Client: A histidine sits on a strand of this site, its backbone paired with a loop of my 67-residue minibinder. The target is a PqqD family protein from Chloroflexota.

The target sequence is: MAEKRAAKRPYPAPGYHVEELDGEILLFNMSSQKILHTNQTGALVWKLCNGERTAEEIARLLQAAYPDAAAQIGAEVPLILDSFAAEGALAWR

The starting binder is: SNSDDGAYLSTNPKRVARLKRRIIAHFRARIAEAERTGGDPAEIADLKRRLSILLMAYAITERRIAQ

The predicted pose of the binder on its target:
Amino acid sequence: MAEKRAAKRPYPAPGYHVEELDGEILLFNMSSQKILHTNQTGALVWKLCNGERTAEEIARLLQAAYPDAAAQIGAEVPLILDSFAAEGALAWR
Amino acid sequence: SNSDDGAYLSTNPKRVARLKRRIIAHFRARIAEAERTGGDPAEIADLKRRLSILLMAYAITERRIAQ
Repeated sequence: MAEKRAAKRPYPAPGYHVEELDGEILLFNMSSQKILHTNQTGALVWKLCNGERTAEEIARLLQAAYPDAAAQIGAEVPLILDSFAAEGALAWR
Repeated sequence: SNSDDGAYLSTNPKRVARLKRRIIAHFRARIAEAERTGGDPAEIADLKRRLSILLMAYAITERRIAQ
């Protein structure tokens, strides 16, 4: 089970508009009327959700870039992705 | 939550509104500069379209809060 989900690659769900300023992102969907804010860390994770990377690959890329936070990143990337998915902002392929 | 400035993802209306206003101001400044300097008409049209969508989303949110 976990290996099959580990092979899936998150990408932006259709219908979300994205605007960025100063490393923060505003996500908004006019049909669902959802408007979401991300901090700079959430924005980094979001940008890696382009359908080319599994959750594990996303975490490893961020851990390589920020090695001092590697344990925190490994724990938090799945939670961040779950938060995006809970709001309907991600799809998986 | 409303109290967590460090939240990775937030639906908090204050955080959303604050960033949205900053983005709107930034788009308006970019459009004004591009028009003053004779910038690419396609870029100006794209900025105006994106600004219009942001303003529509903002107006819908404000109406719902006020009602």

Consultant: That is the target's His37. Beside it, the binder's two helices cover a largely nonpolar stretch of the target that includes Leu21, Leu26, Phe28, Met30 and Ile35. All structures and binding outcomes here are computed rather than measured. Each mutant is built on the best binder so far, the incumbent, and compared with it.

Client: Would lysine in place of Tyr8, in the binder's loop, be expected to raise or lower binding?

Consultant: Lower it, most likely. Tyr8 pairs its backbone with the target's Asn39, lies against Thr41, Glu76 and Ile80, and hydrogen-bonds to Glu76. The lysine mutant cannot be placed reliably on the target, so blaming the lost ring is only an inference. Tyrosine stays.

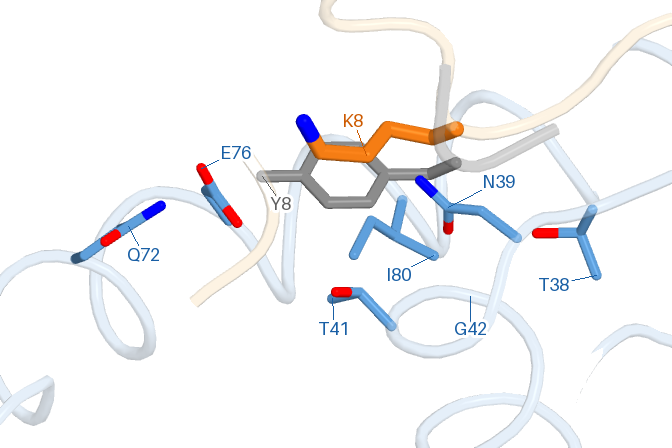
Lysine (orange) in place of Tyr8 (gray), with target residues in blue, including Asn39, Thr41, Glu76 and Ile80. These views use one predicted model apiece and draw its polar contacts as dashes; only those that persist from model to model count as bonds in the text.

Client: Tell me whether isoleucine in place of Val16, in the first helix, gains or loses affinity.

Consultant: Neither; predicted affinity is about unchanged. Valine touches the target's Ile35, and the longer isoleucine also reaches Leu26 and Leu36. The wider contact brings no evident benefit, so the starting design remains the incumbent.

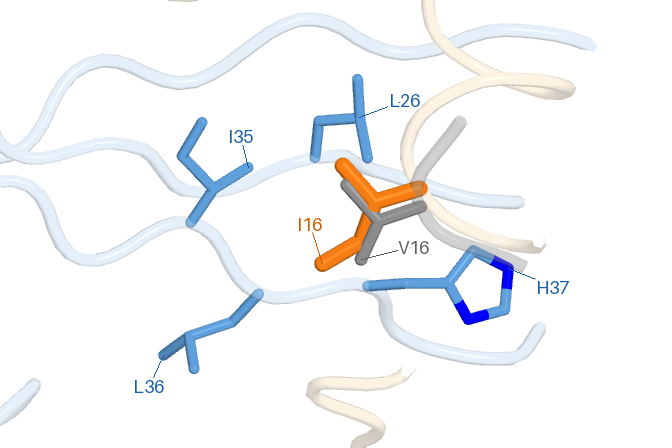
Isoleucine in place of Val16, near the target's Leu26, Ile35 and Leu36.

Client: Does the mutant with isoleucine in place of Val16 and methionine in place of Ala57 lose affinity?

Consultant: No, predicted affinity is preserved. Isoleucine meets the target's Leu26 and Ile35. In the second helix, position 57 trades the target's Met30 for Phe28 and Ile35, while the binder's Leu9 picks up the target's Glu87. Flexible, nonpolar methionine seems tolerated, but neither substitution is kept.

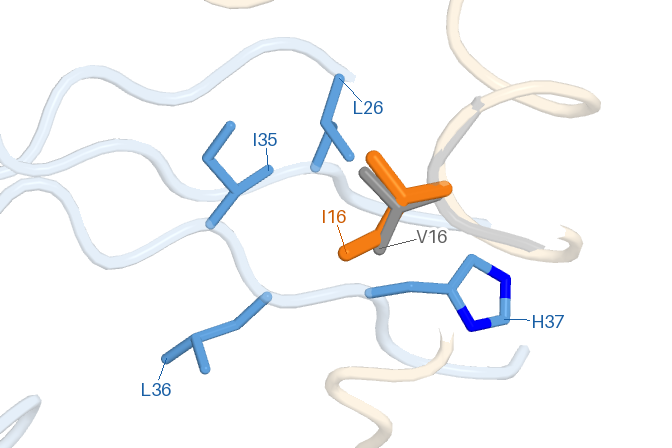
Isoleucine in place of Val16, with the target's Leu26, Ile35, Leu36 and His37.

Client: Is binding lost with proline in place of Tyr8 and valine in place of Leu9?

Consultant: No, it is predicted to improve, and this mutant becomes the incumbent. Proline keeps the backbone bond to the target's Asn39 and the contact with Ile80, giving up Thr41 and Glu76. Valine holds the target's Ser83 and Phe84 but leaves Leu36. Elsewhere, the binder's Ile60 gains the target's Gln33, and its Ala7 loses a bond to Asn39. Proline and branched valine restrict backbone motion and may steady the loop, though neither can be credited alone.

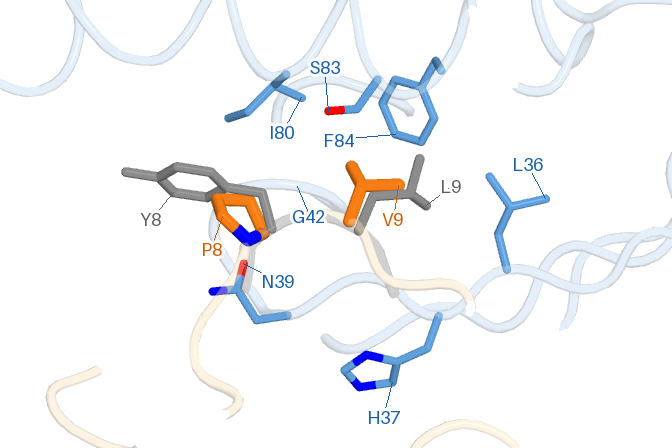
Proline in place of Tyr8 and valine in place of Leu9, near the target's Asn39, Ile80, Ser83 and Phe84.

Client: Choose one label for valine in place of Ile60: beneficial, detrimental or neutral.

Consultant: Neutral, by prediction. Isoleucine reaches from the second helix to the target's Met30 and Gln33, whereas the shorter valine makes no lasting contact. Those contacts appear to contribute little. The incumbent stands.

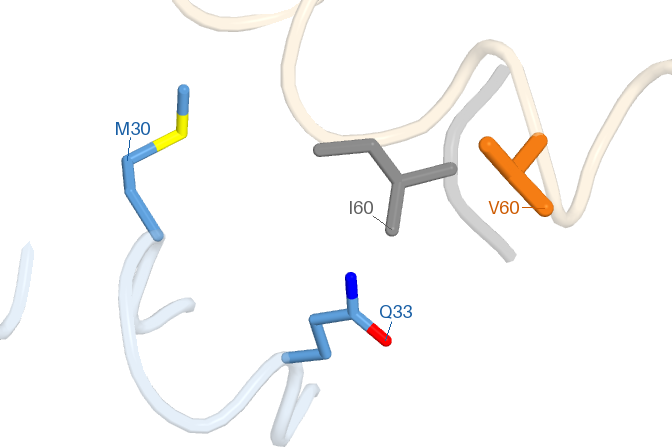
Valine in place of Ile60, beside the target's Met30 and Gln33.

Client: Would phenylalanine in place of His26, in the first helix, raise or lower binding?

Consultant: Neither; it is expected to leave binding much the same. Either ring rests against the target's Leu21, which suggests that this contact is indifferent to the ring's polarity. Histidine stays.

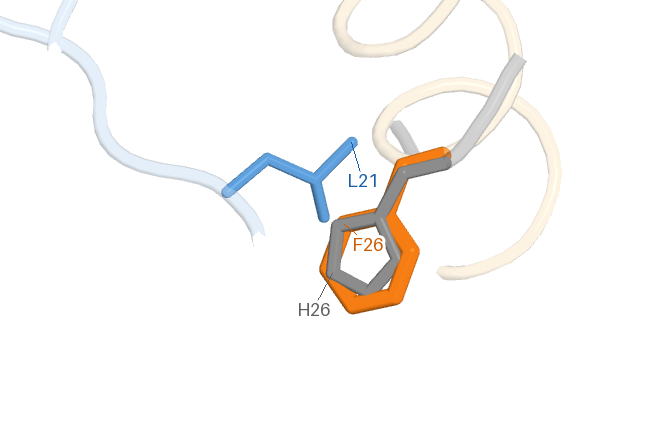
Phenylalanine in place of His26, beside the target's Leu21.

Client: Does threonine in place of Gly6 gain or lose affinity?

Consultant: Neither; computed affinity holds level. This loop glycine makes a backbone hydrogen bond to the target's Asn39, which threonine only grazes. That bond looks dispensable, but with no advantage the substitution is not carried forward.

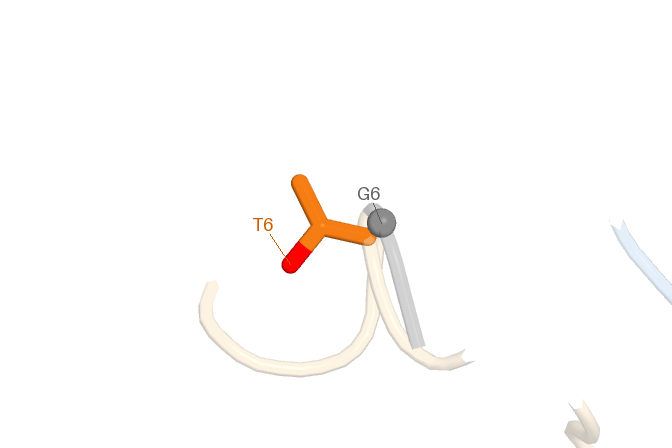
Threonine in place of Gly6, with no target residue near enough to be drawn.

Client: Does the mutant with isoleucine in place of Ser10 and threonine in place of Ile53 lose affinity?

Consultant: Yes, predicted affinity falls sharply, and both are dropped. Position 10 keeps its backbone bond to the target's His37 and adds packing there, while position 53 still meets the target's His17, Phe28 and Met30. The binder's Gly6 and Leu19 lose the target's Asn39 and Ile25, respectively. Polar threonine may suit that greasy patch poorly, or isoleucine may strain the loop; the pair cannot tell us which.

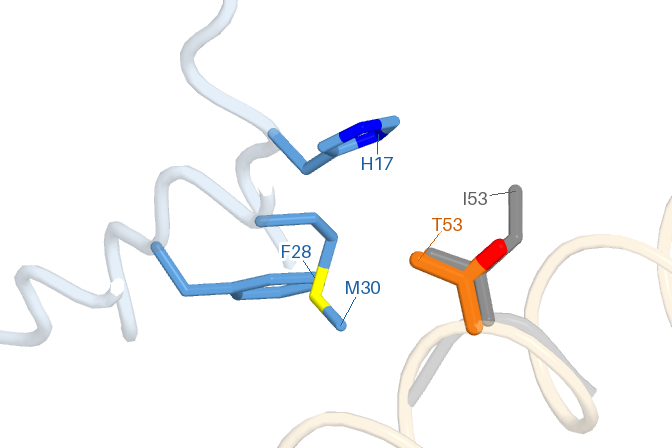
Threonine in place of Ile53, near the target's His17, Phe28 and Met30.

Client: On the present incumbent, is binding lost with isoleucine in place of Val16?

Consultant: No, modelled binding is preserved. Isoleucine adds the target's Leu36 to the existing contact with Ile35. Again the extra carbon fits without helping, so valine remains.

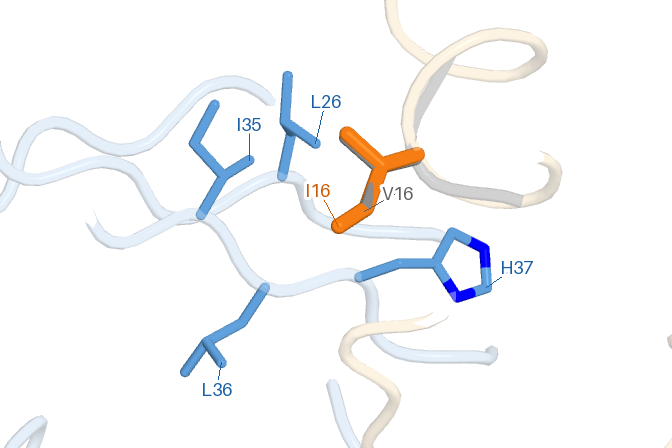
Isoleucine in place of Val16, beside the target's Ile35, Leu36 and their neighbours.

Client: Is leucine in place of Phe27 beneficial, detrimental or neutral?

Consultant: Beneficial, by prediction, and leucine joins the incumbent. Phenylalanine, in the first helix, lies against the target's Glu19, which leucine hardly reaches. No new contact explains the gain. Possibly a bulky nonpolar ring is a poor neighbour for a carboxylate that prefers water or a positive partner.

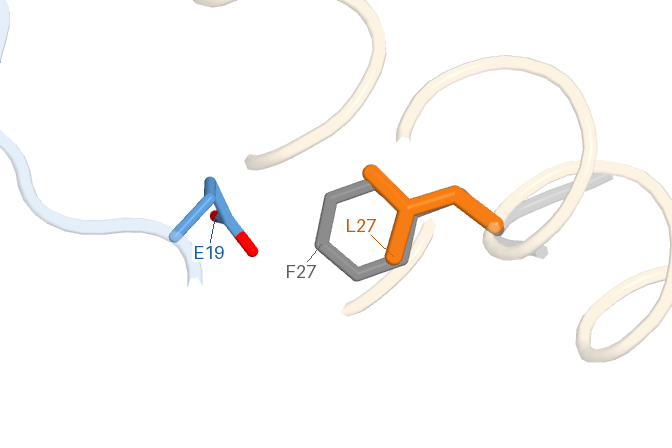
Leucine in place of Phe27, near the target's Glu19.

Client: Would histidine in place of Pro8, with leucine in place of Thr11, raise or lower binding?

Consultant: Lower it, the predictions say. Histidine retains proline's contacts with the target's Asn39 and Ile80, reaches Thr41, and adds hydrogen bonds to Asn39 and Glu76. Leucine keeps threonine's contact with the target's Glu87 and adds Leu36. These richer contacts do not explain the decline. Losing proline's stiffness might, but the substitutions are not separated, and neither is kept.

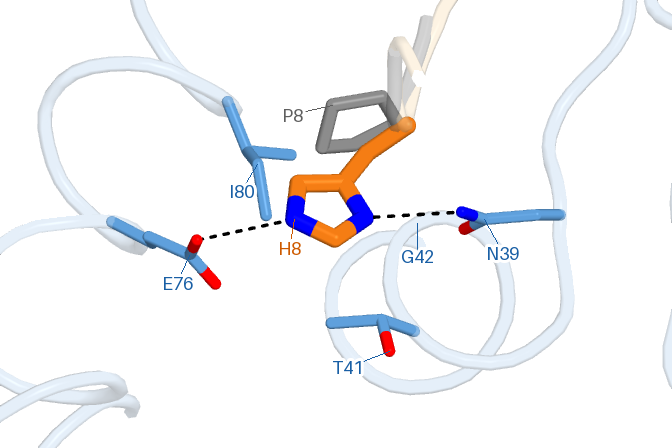
Histidine in place of Pro8, near the target's Asn39, Thr41, Glu76 and Ile80.

Client: Tell me whether glycine in place of Lys20 gains or loses affinity.

Consultant: It gains a great deal of predicted affinity and becomes the incumbent. Lysine presses against the target's Leu26, while glycine scarcely meets it. The binder's Val16 now reaches that leucine, its Arg15 meets the target's His37, and its Ile60 meets the target's Ile35. Glycine usually costs a helix stability, but removing this side chain may let both helices settle closer to the target.

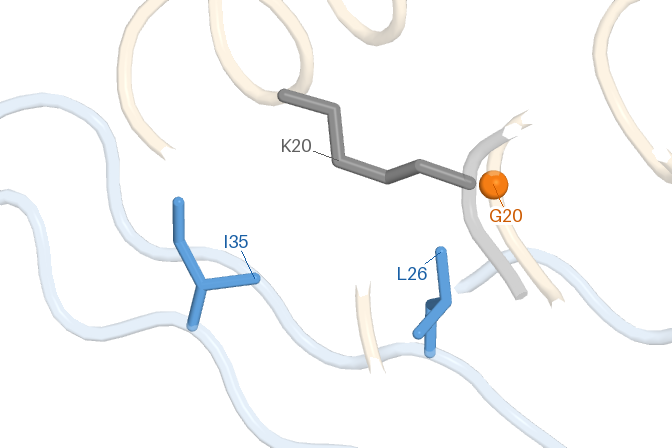
Glycine in place of Lys20, near the target's Leu26 and Ile35.

Client: Does the mutant with phenylalanine in place of Leu19 lose affinity?

Consultant: No, computed affinity is maintained. Leucine, in the first helix, contacts the target's Glu24, Ile25, Leu26 and His37, and phenylalanine adds Leu21. However, the binder's Val16, Ile23 and Ala57 lose the target's Leu26, Leu21 and Met30, respectively. The changes may cancel out, and leucine stays.

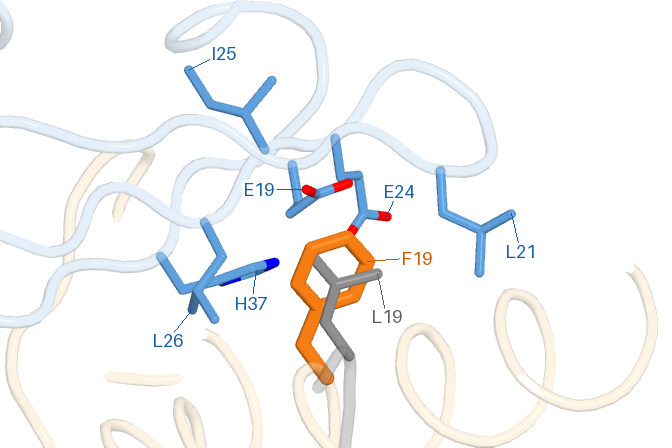
Phenylalanine in place of Leu19, among the target's Leu21, Glu24, Ile25, Leu26 and His37.

Client: Is binding lost with tryptophan in place of Gly20?

Consultant: Yes, predicted binding declines steeply. Tryptophan restores direct contact with the target's Leu26, but the binder's Val16 parts from the target's Leu26 and Leu36, and its Ile60 from Ile35. As with lysine, a large side chain seems to prop the surfaces apart. Glycine is retained.

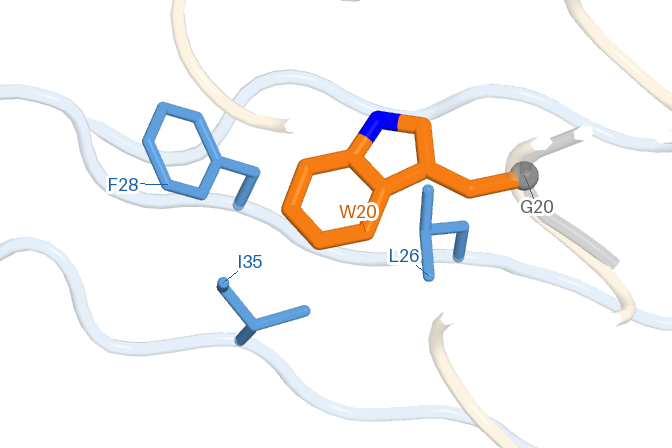
Tryptophan in place of Gly20, near the target's Leu26, Phe28 and Ile35.

Client: Choose a label for leucine in place of Ser10 with histidine in place of Arg50: beneficial, detrimental or neutral.

Consultant: Strongly detrimental, by prediction. In the incumbent, which stands, Ser10 pairs with the backbone of the target's His37, and Arg50 forms a salt bridge with the target's Glu19. The mutant has no dependable bound structure. Shorter, mostly uncharged histidine would probably forfeit the bridge, but both mutants with a bulky nonpolar residue at position 10 fare badly, so either substitution could be responsible.

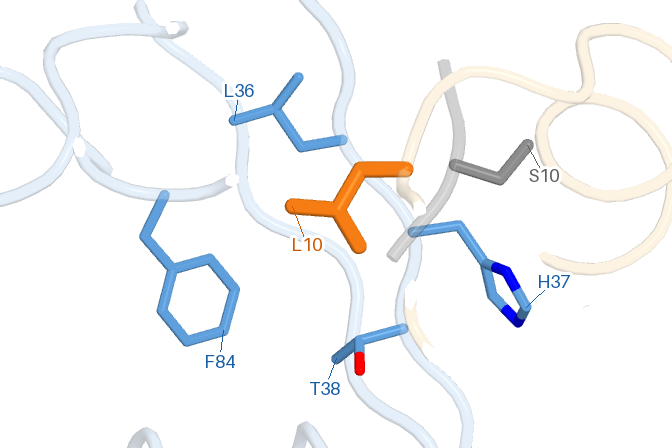
Leucine in place of Ser10, near the target's Leu36, His37, Thr38 and Phe84.

Client: Would tyrosine in place of Ala57 be expected to raise or lower binding?

Consultant: Lower it, most likely. Alanine sits against the target's Phe28 and Met30. Tyrosine also reaches Asn29, Gln33 and Ile35 and hydrogen-bonds to the backbone of Asn29 and Met30. Meanwhile the binder's Ile53 loses the target's Phe28 and Met30, and its Val16 loses Leu36. The ring apparently makes its contacts at its neighbours' expense, so alanine stays.

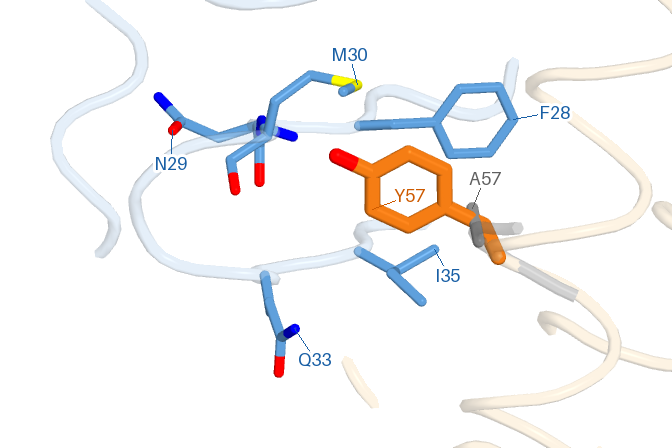
Tyrosine in place of Ala57, among the target's Phe28, Asn29, Met30, Gln33 and Ile35.

Client: Does threonine in place of Leu19 gain or lose affinity?

Consultant: Neither; modelled affinity is about the same. Threonine still touches the target's Leu26 and His37, and exchanges packing against Glu24 and Ile25 for hydrogen bonds to Glu24 and His37. The binder's Ala57 loses the target's Met30. Polar bonds may compensate for lost packing on this mixed surface, and the incumbent is unchanged.

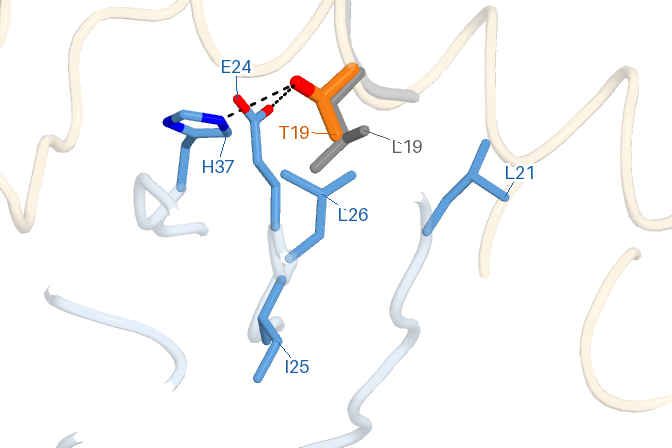
Threonine in place of Leu19, near the target's Glu24, Ile25, Leu26 and His37.

Client: Does the mutant with asparagine in place of Ala57 lose affinity?

Consultant: Yes, the predicted loss is large, and alanine is kept. Asparagine holds the target's Phe28 but trades Met30 for Ile35. The binder's Ile60 loses the target's Gln33 and Ile35, and the target's Leu36 passes from the binder's Val16 to its Val9. Since methionine is tolerated on the starting design, size alone seems an unlikely cause; burying a polar amide against nonpolar residues is more plausible.

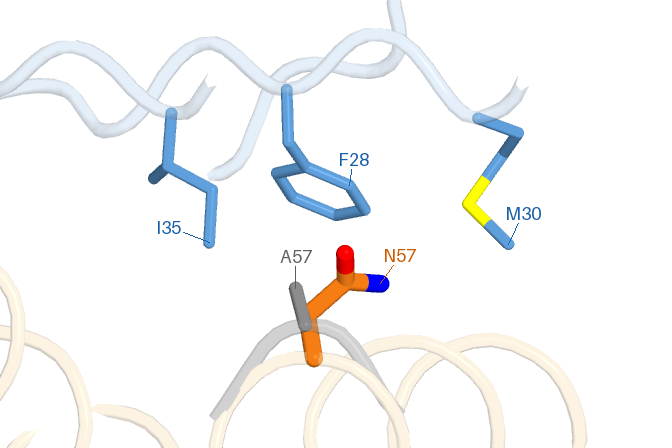
Asparagine in place of Ala57, near the target's Phe28, Met30 and Ile35.

Client: Which design ranks best overall?

Consultant: The one with proline in place of Tyr8, valine in place of Leu9, leucine in place of Phe27 and glycine in place of Lys20. It is predicted to bind far better than the start, with a confidently modelled interface.

Its sequence is: SNSDDGAPVSTNPKRVARLGRRIIAHLRARIAEAERTGGDPAEIADLKRRLSILLMAYAITERRIAQ

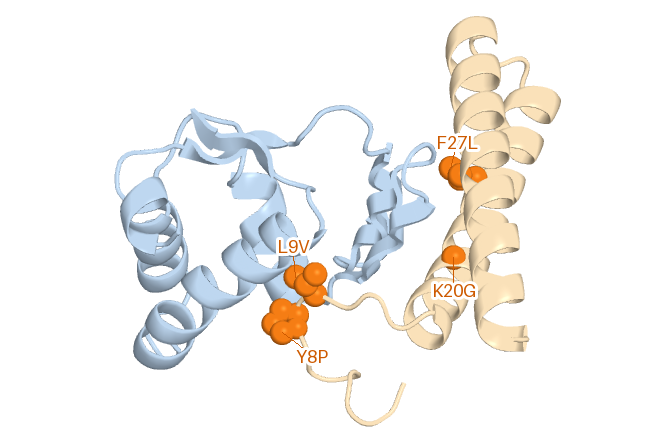
The whole final complex, with the target pale blue, the binder pale orange and side chains that differ from the start as orange spheres.

Client: What does this target want from a binder?

Consultant: The predictions favor a loop whose positions 8 and 10 pair with the backbone of the target's Asn39 and His37. They favor Pro8 and Val9 together, set against the target's Ile80, Ser83 and Phe84, with serine retained at 10.

In the first helix, they favor glycine at 20 and leucine over phenylalanine at 27. The binder's Val16, Leu19 and Ile23 cover the target's Leu26, although 16 also accepts isoleucine and 19 accepts phenylalanine or threonine. In the second helix, the best design keeps positive Arg50 opposite the target's Glu19, with nonpolar Ile53 and small Ala57 over the target's Phe28 and Met30.

They disfavor bulk at binder position 20, tyrosine or asparagine at 57, and lysine at 8. Bulky nonpolar residues at 10, threonine at 53, histidine at 8 or 50 and leucine at 11 are suspect, though only from paired substitutions. Overall, the predictions favor side chains that leave their neighbours room to reach the target, even when they touch less of it themselves.